Side-chain substitutions in a minibinder against an acyl-CoA thioesterase

The target is an acyl-CoA thioesterase from Actinomycetota.

Target sequence: MTYSMDIKIRYGEVDRQGVVFNAHYLAYLDDVVDSWLREFEGDFESLGWDLMLKNASLEWHGPAGIGEVLNVQANVSRWGNTSFDISFEVKVGNRLVLTAKIVYVGVRTGTTETLQVPEKIREYLSDGKIS

Starting binder sequence: DGFMPEALREILSSIYRRFGGADPPLFDRKVAEAVRVLEEGRPEDEAEAIAREAVELIESSRGASLARAFVEAYMSWYRRRHGQ

Structure prediction before any mutation:
């Protein structure tokens, strides 16, 4: 399954040249993952599971700026026992802006104790099925 | 100029506001001090250390891990741009 989300660049997210400051991209990507999970369950933390960002690798292919809309496409590219990788492709129209991979680790809500992804969440992120 | 250090404050404050945590006044003061260190041209390692102390005030595991990754990326970018 590939999840897609559009992000409109805000005035406060750009430098004086009108180009998005690179560190904002990490926040954009995590917001996409948050949106994706909350489509399954708006309060997914109440399931006793949450996630931590373990590692992020971002490769910038070109700038984007004010007035542009980022299209972010995300998919799970690797399943581990308690971890999983999400791969991202960010475009403005057909122009590639960024590719990335984030390694997330599942944890028990409110702790750093690692925990396997609940089967229903794993099925949702793989297949897009809610039930 | 001060534009870039302000991005540090804006992003960390946004993460804190979204995920919550202990002692909002202390969080704000630590982030402001980290920004001030950079604006005054003091060693960037000092600013990074103070920013990491602010991250420790984020109680959400997800929020803290995001903020930590952001501080690392920000400082890497800062050093490339200003360490030359």
């Amino acid at each position: 399954m590939t999840y897609s989300m559009d992000i409109k660049i805000r005035y406060g997210e750009v430098d004086r040249q009108g180009v998005v400051f690179n560190a904002h991209y990490l926040a954009y990507l995590d917001d996409v993952v948050d949106s994706w999970l909350r489509e399954f369950e708006g309060d997914f933390e109440s399931l006793g599971w949450d996630l931590m960002l373990k590692n992020a690798s971002l490769e910038w292919h070109g700038p984007a700026g004010i007035g542009e809309v980022l299209n972010v496409q995300a998919n799970v590219s690797r399943w581990g026992n308690t971890s999983f990788d999400i791969s991202f492709e960010v475009k403005v129209g057909n122009r590639l802006v960024l590719t990335a991979k984030i390694v997330y680790v599942g944890v028990r809500t409110g702790t750093t104790e690692t925990l396997q992804v609940p089967e229903k969440i794993r099925e949702y992120l793989s297949d897009g099925k809610i039930s | 100029d001060g534009f870039m250090p302000e991005a540090l404050r804006e992003i960390l404050s946004s993460i804190y506001r979204r995920f919550g945590g202990a002692d909002p006044p202390l969080f704000d003061r630590k982030v402001a001090e980290a920004v001030r260190v950079l604006e005054e041209g003091r060693p960037e390692d000092e600013a990074e250390a103070i920013a990491r102390e602010a991250v420790e005030l984020i109680e959400s595991s997800r929020g803290a891990s995001l903020a930590r990754a952001f501080v690392e990326a920000y400082m890497s970018w800062y050093r490339r741009r200003h360490g030359q």

All structures and changes in binding described here are computed predictions, and none has been checked by experiment.

With D1T+L66F in the binder, is binding to the target tightened or loosened? Loosened, the prediction says, so the starting design remains the parent sequence. Originally, the loop residue D1 only grazes target R16, while L66 in helix 4 rests against target L26 and D30. The mutant cannot be placed reliably on the target. A phenyl ring may be too bulky for the leucine's spot, but the two substitutions are not tested apart.

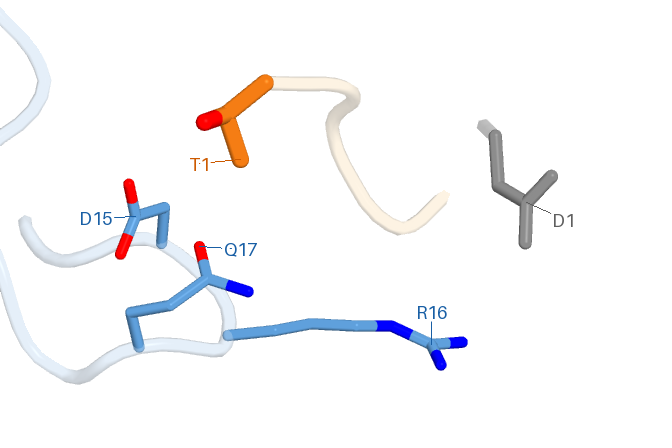
D1T laid onto the parent's pose, with the old side chain gray, the new one orange and target D15, R16 and Q17 blue. The close-ups each come from a single predicted structure, whose polar contacts are dashed; a bond that most other predictions lack is treated as absent in the text.

Would M4R tighten or loosen the grip on the target? Neither, as modelled, and it is not kept. Neither methionine nor arginine makes a lasting target contact from this helix 1 position, although neighbouring binder F3 loses touch with target D15.

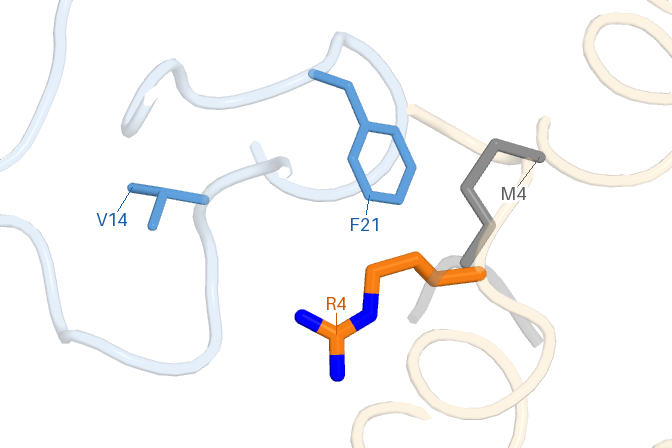
M4R with target V14 and F21.

Can you tell whether R62K+S65N improves or worsens binding? It is predicted to worsen it, and is set aside. In the parent's helix 4, R62 forms salt bridges with target D30 and D34, hydrogen-bonds to the D30 backbone and leans on target L51. Binder S65 lies against target M52 and L53, hydrogen-bonding to the L53 backbone. The mutant's placement is uncertain, but preserving charge and polarity seems insufficient, perhaps because shape matters too.

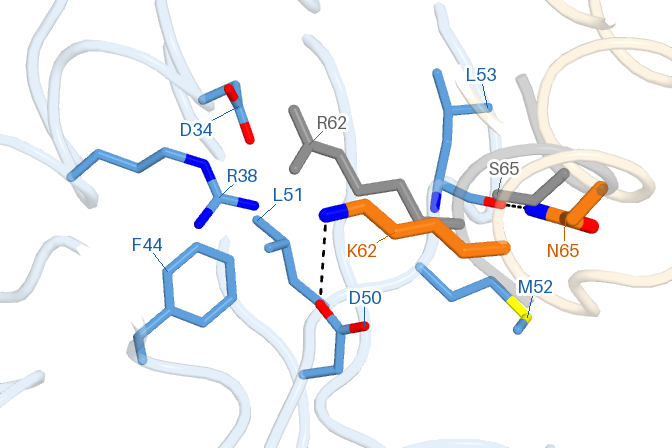
R62K+S65N with target D34, R38, L51, M52 and L53.

Should F70Y be considered a downgrade from the parent sequence? No, it is computed to be a lateral move, and the parent stays. Either ring, projecting from helix 4, meets target A23, and the added hydroxyl finds no evident partner. Elsewhere, contact with target D15 passes from binder F3 to M4.

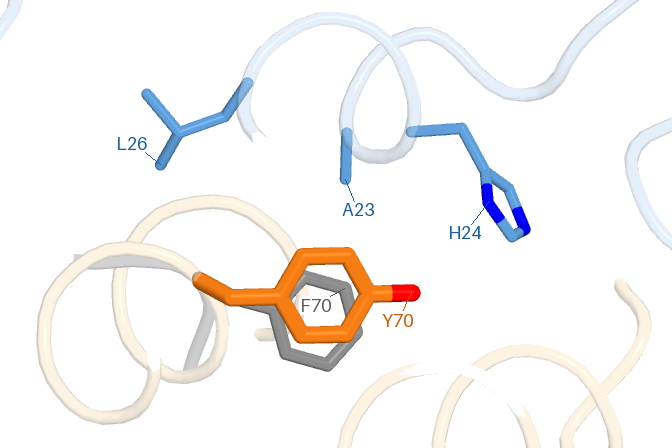
F70Y with target A23, H24 and L26.

Does R62L+W77V make the binder bind better? No, predicted binding is far worse, and the pair is dropped. Leucine cannot form the arginine's salt bridges to target D30 and D34, and valine offers much less surface than W77, which touches target F21 from further along helix 4. Either loss could matter, and no dependable model of the complex emerges to decide between them.

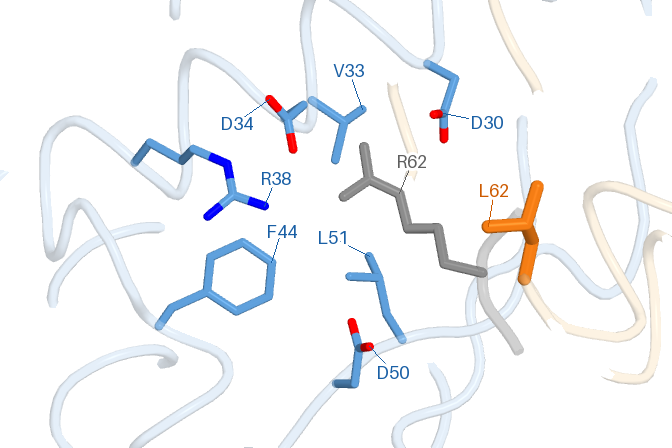
R62L laid onto the parent's pose, with target D30, D34, R38 and L51.

With F3S, is binding tightened or loosened? Seemingly neither, going by the prediction, so F3 stays. This helix 1 ring lies against target V14 and D15, whereas serine just skims target R16 and F21. Meanwhile binder W77 shifts from target F21 to A23 and W60. The ring at position 3 may be dispensable, or that shift may compensate.

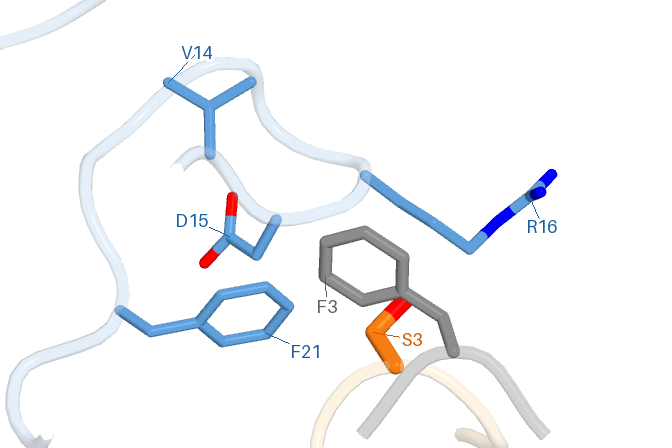
F3S with target V14, D15, R16 and F21.

Would A69L tighten or loosen the grip? Tighten it, as modelled, and this mutant becomes the parent sequence. From helix 4, alanine hardly reaches target L26 and L53, while leucine settles along the target strand at L53, K54 and N55. Binder L66 also gains contact with target L53, and binder R68 hydrogen-bonds to that residue's backbone, though W77 leaves target F21. The larger nonpolar side chain probably fills space that alanine leaves empty.

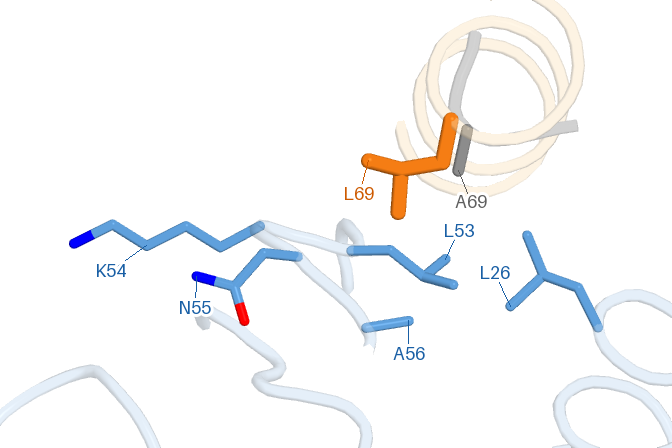
A69L with target L26, L53, K54 and N55.

Can you tell whether S61P improves or worsens binding? It is predicted to improve it, and is carried forward. Serine in helix 4 hydrogen-bonds to the backbone of target T111. Proline gives up that bond but nestles against target M52 and the loop of G110, T111 and T112. The fit of its rigid ring is plausibly worth more than a hydrogen bond for which water competes.

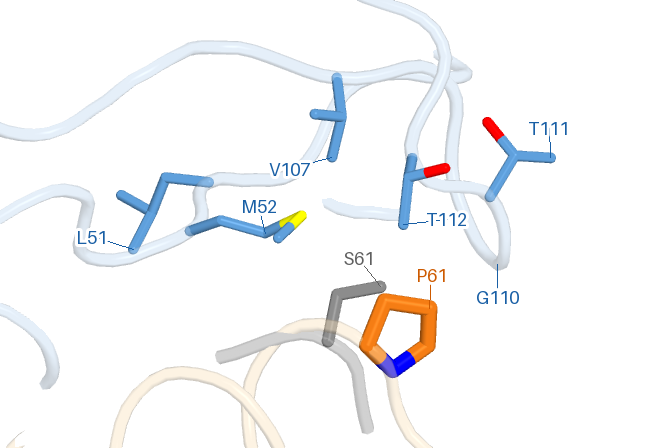
S61P with target M52, G110, T111 and T112.

Should we count F70S as a downgrade? No, it is a predicted upgrade, and joins A69L and S61P in the parent sequence. Phenylalanine sits against target A23, while serine only brushes target A23 and L26, so the contacts do not explain the gain. Removing a bulky ring might let the helix seat more comfortably, but that is conjecture.

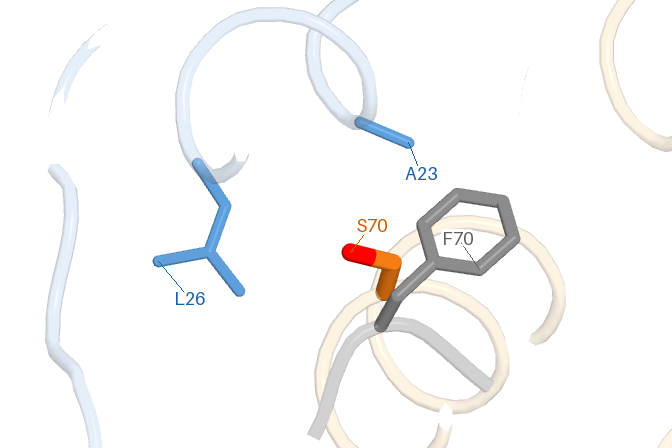
F70S with target A23 and L26.

Does R18N+L69I make the binder bind better? No, computed binding is worse, and the parent stands. R18 in helix 1 forms salt bridges with target D30 and D34, whereas the shorter, neutral asparagine holds no stable contact. Isoleucine at 69 keeps the leucine's contacts with target L53 and N55 and adds L26. The lost salt bridges are the likelier cause, although this pair cannot establish that.

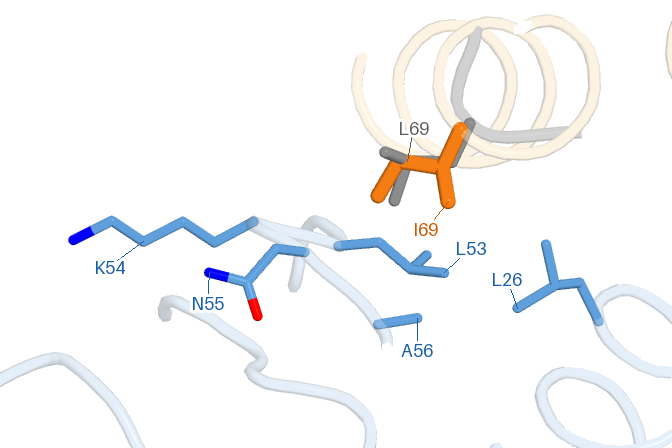
L69I with target L26, L53 and N55.

With P61V+S65F, is binding tightened or loosened? Greatly loosened, by the look of the prediction, and neither is kept. Valine retains the proline's contacts with target M52, G110 and T111 but loses T112. Phenylalanine at 65 touches target M52 and T112, giving up both the serine's contact with target L53 and its backbone hydrogen bond. Binder R18 gains some packing against target D30. A large ring probably fits poorly so close to the strand, though valine may share the blame.

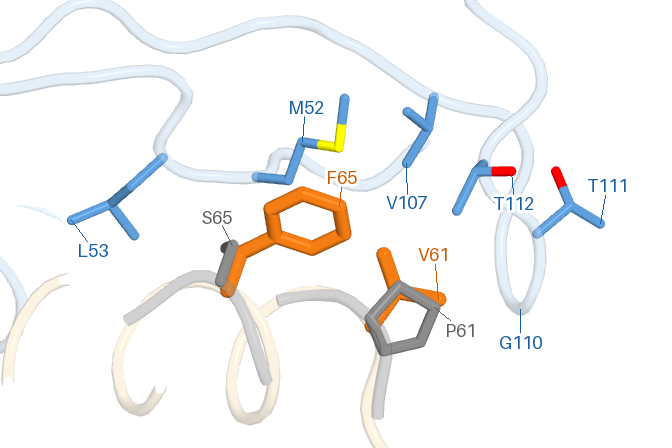
P61V+S65F with target M52, L53, G110, T111 and T112.

Would L69V tighten or loosen the grip? Neither is expected, so leucine stays. Valine no longer reaches target L53 but still meets N55, suggesting that a somewhat smaller branched, nonpolar side chain covers enough of this strand.

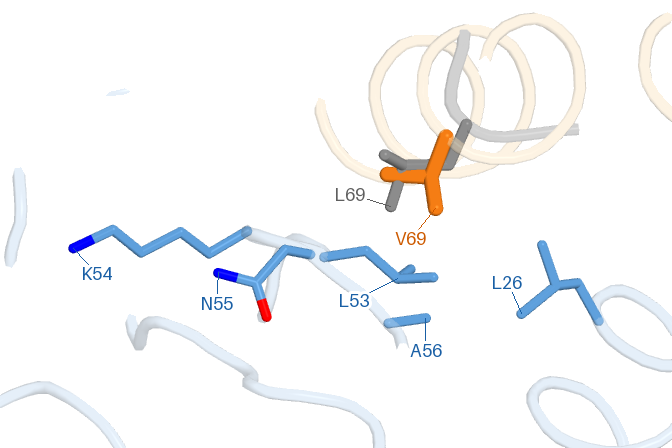
L69V with target L53, K54 and N55.

Can you tell whether I11Q+L69K improves or worsens binding? It worsens it in the prediction, and is discarded. I11 in helix 1 lies against target A23 and H24, and glutamine keeps only A23. Lysine at 69 trades packing against target L53 and N55 for a hydrogen bond to the backbone of target K54. Both put polar groups where hydrocarbon meets the target, which may cost more than the new bond repays.

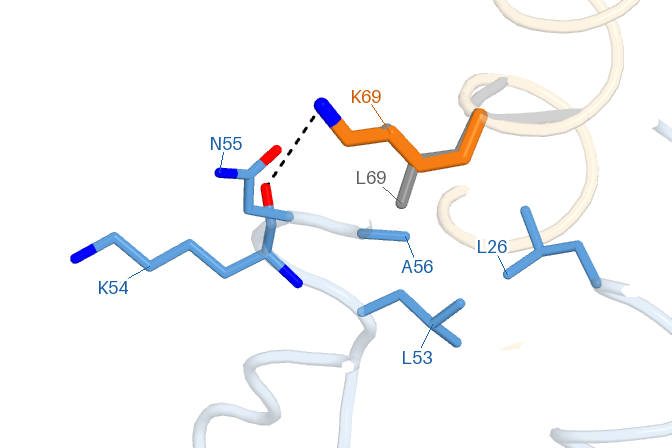
L69K with target L53, K54 and N55.

Should R18F be considered a downgrade from the parent sequence? Yes, a predicted downgrade, so arginine stays. The salt bridges to target D30 and D34 disappear, the ring finds no lasting partner, and binder P61 loses contact with target M52. This single substitution supports the inference that the acidic patch prefers a long, positively charged side chain here.

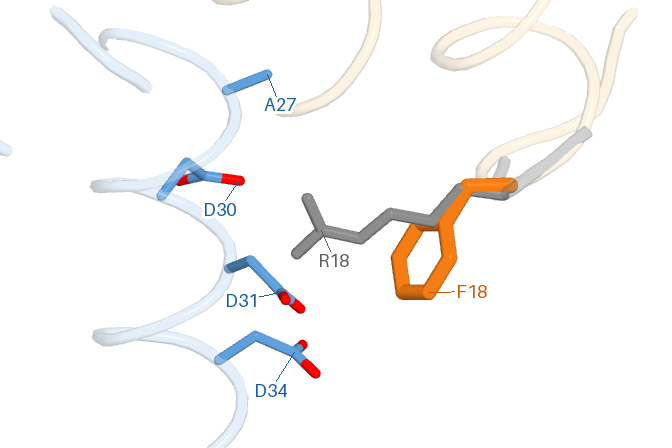
R18F with target A27, D30, D31 and D34.

Does A73L+W77F make the binder bind better? Yes, predicted binding goes up, and both enter the parent sequence. In helix 4, A73 scarcely reaches target A23, whereas leucine presses against both A23 and W60. Phenylalanine at 77 keeps the tryptophan's contact with target F21 and adds target N22 and W60. Binder E10 also comes to rest against target H24. Enlarging one side chain while trimming another a turn away may fit this largely nonpolar patch better, but the credit belongs to the pair.

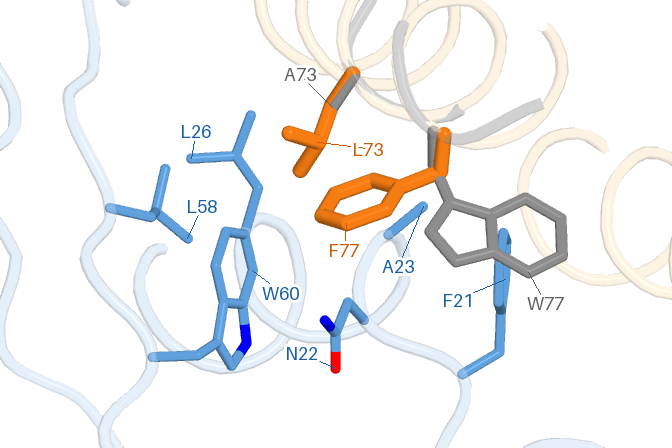
A73L+W77F with target F21, N22, A23 and W60.

With R62F+S65V, is binding tightened or loosened? Loosened a great deal, as computed, and the parent is retained. There, R62 pairs with target D34 and leans on L51, despite the like charge of target R38 nearby, while S65 hydrogen-bonds to the backbone of target L53. The mutant has no trustworthy placement, but its new side chains can supply neither the charge nor the hydrogen bond, which may explain the loss.

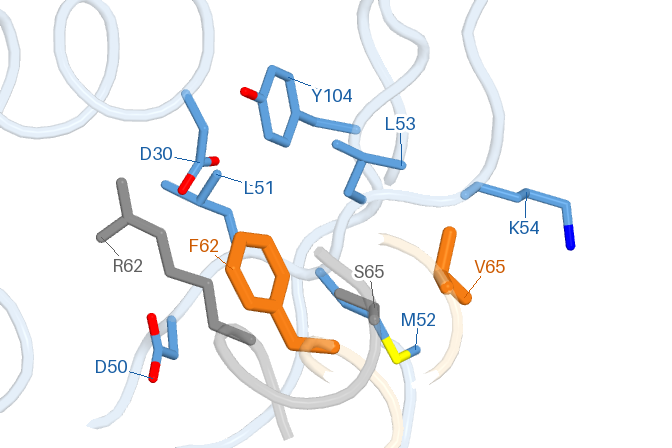
R62F+S65V with target D30, L51, M52 and L53.

Would Y74F tighten or loosen the grip? Likely neither, according to the prediction, so tyrosine stays. Both rings meet target F21 from helix 4, although binder I11 loses its own contact with F21 in the mutant. The hydroxyl appears to contribute little.

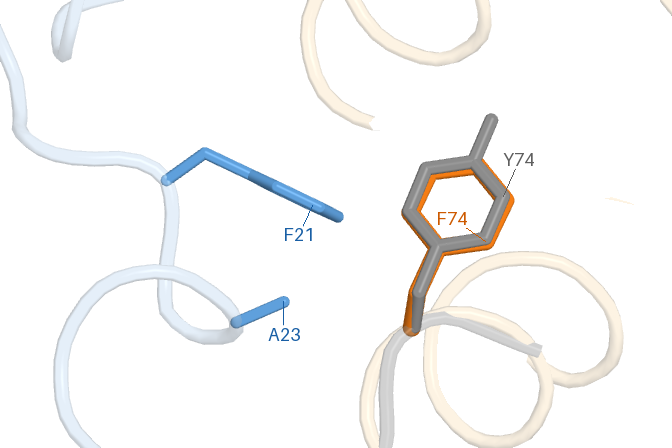
Y74F with target F21 and A23.

The best design overall carries S61P+A69L+F70S+A73L+W77F. Its interface is modelled with confidence, and it is predicted to bind far better than the starting design.

Its sequence is: DGFMPEALREILSSIYRRFGGADPPLFDRKVAEAVRVLEEGRPEDEAEAIAREAVELIESPRGASLARLSVELYMSFYRRRHGQ

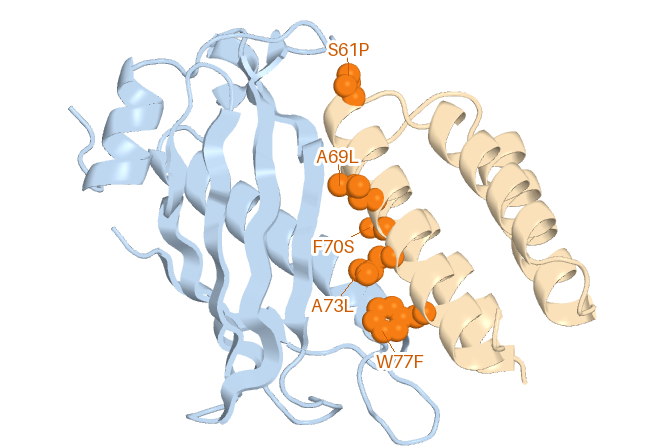
The whole final complex, with the target pale blue, the binder pale orange and the side chains that differ from the start as orange spheres.

What, then, does this target want from a binder? The predictions favor arginines at binder positions 18 and 62, facing the target's acidic D30, D31 and D34, and a small hydrogen-bonding serine at 65, beside the backbone of target L53. They disfavor removing the charge at 18, and every mutant altering 62 or 65 fares worse, although each of those carries two substitutions.

Around these polar contacts, the predictions favor well-fitted nonpolar side chains: proline at 61 against the target loop from G110 to T112, leucine or valine at 69 along the strand near target N55, and leucine at 73 together with phenylalanine at 77 over target F21, A23 and W60. Paired substitutions argue more tentatively for keeping binder I11 and L66 and avoiding lysine at 69, while either tyrosine or phenylalanine serves at 74. Bulk for its own sake is best avoided, since at 70 the predictions prefer a small serine to an aromatic ring.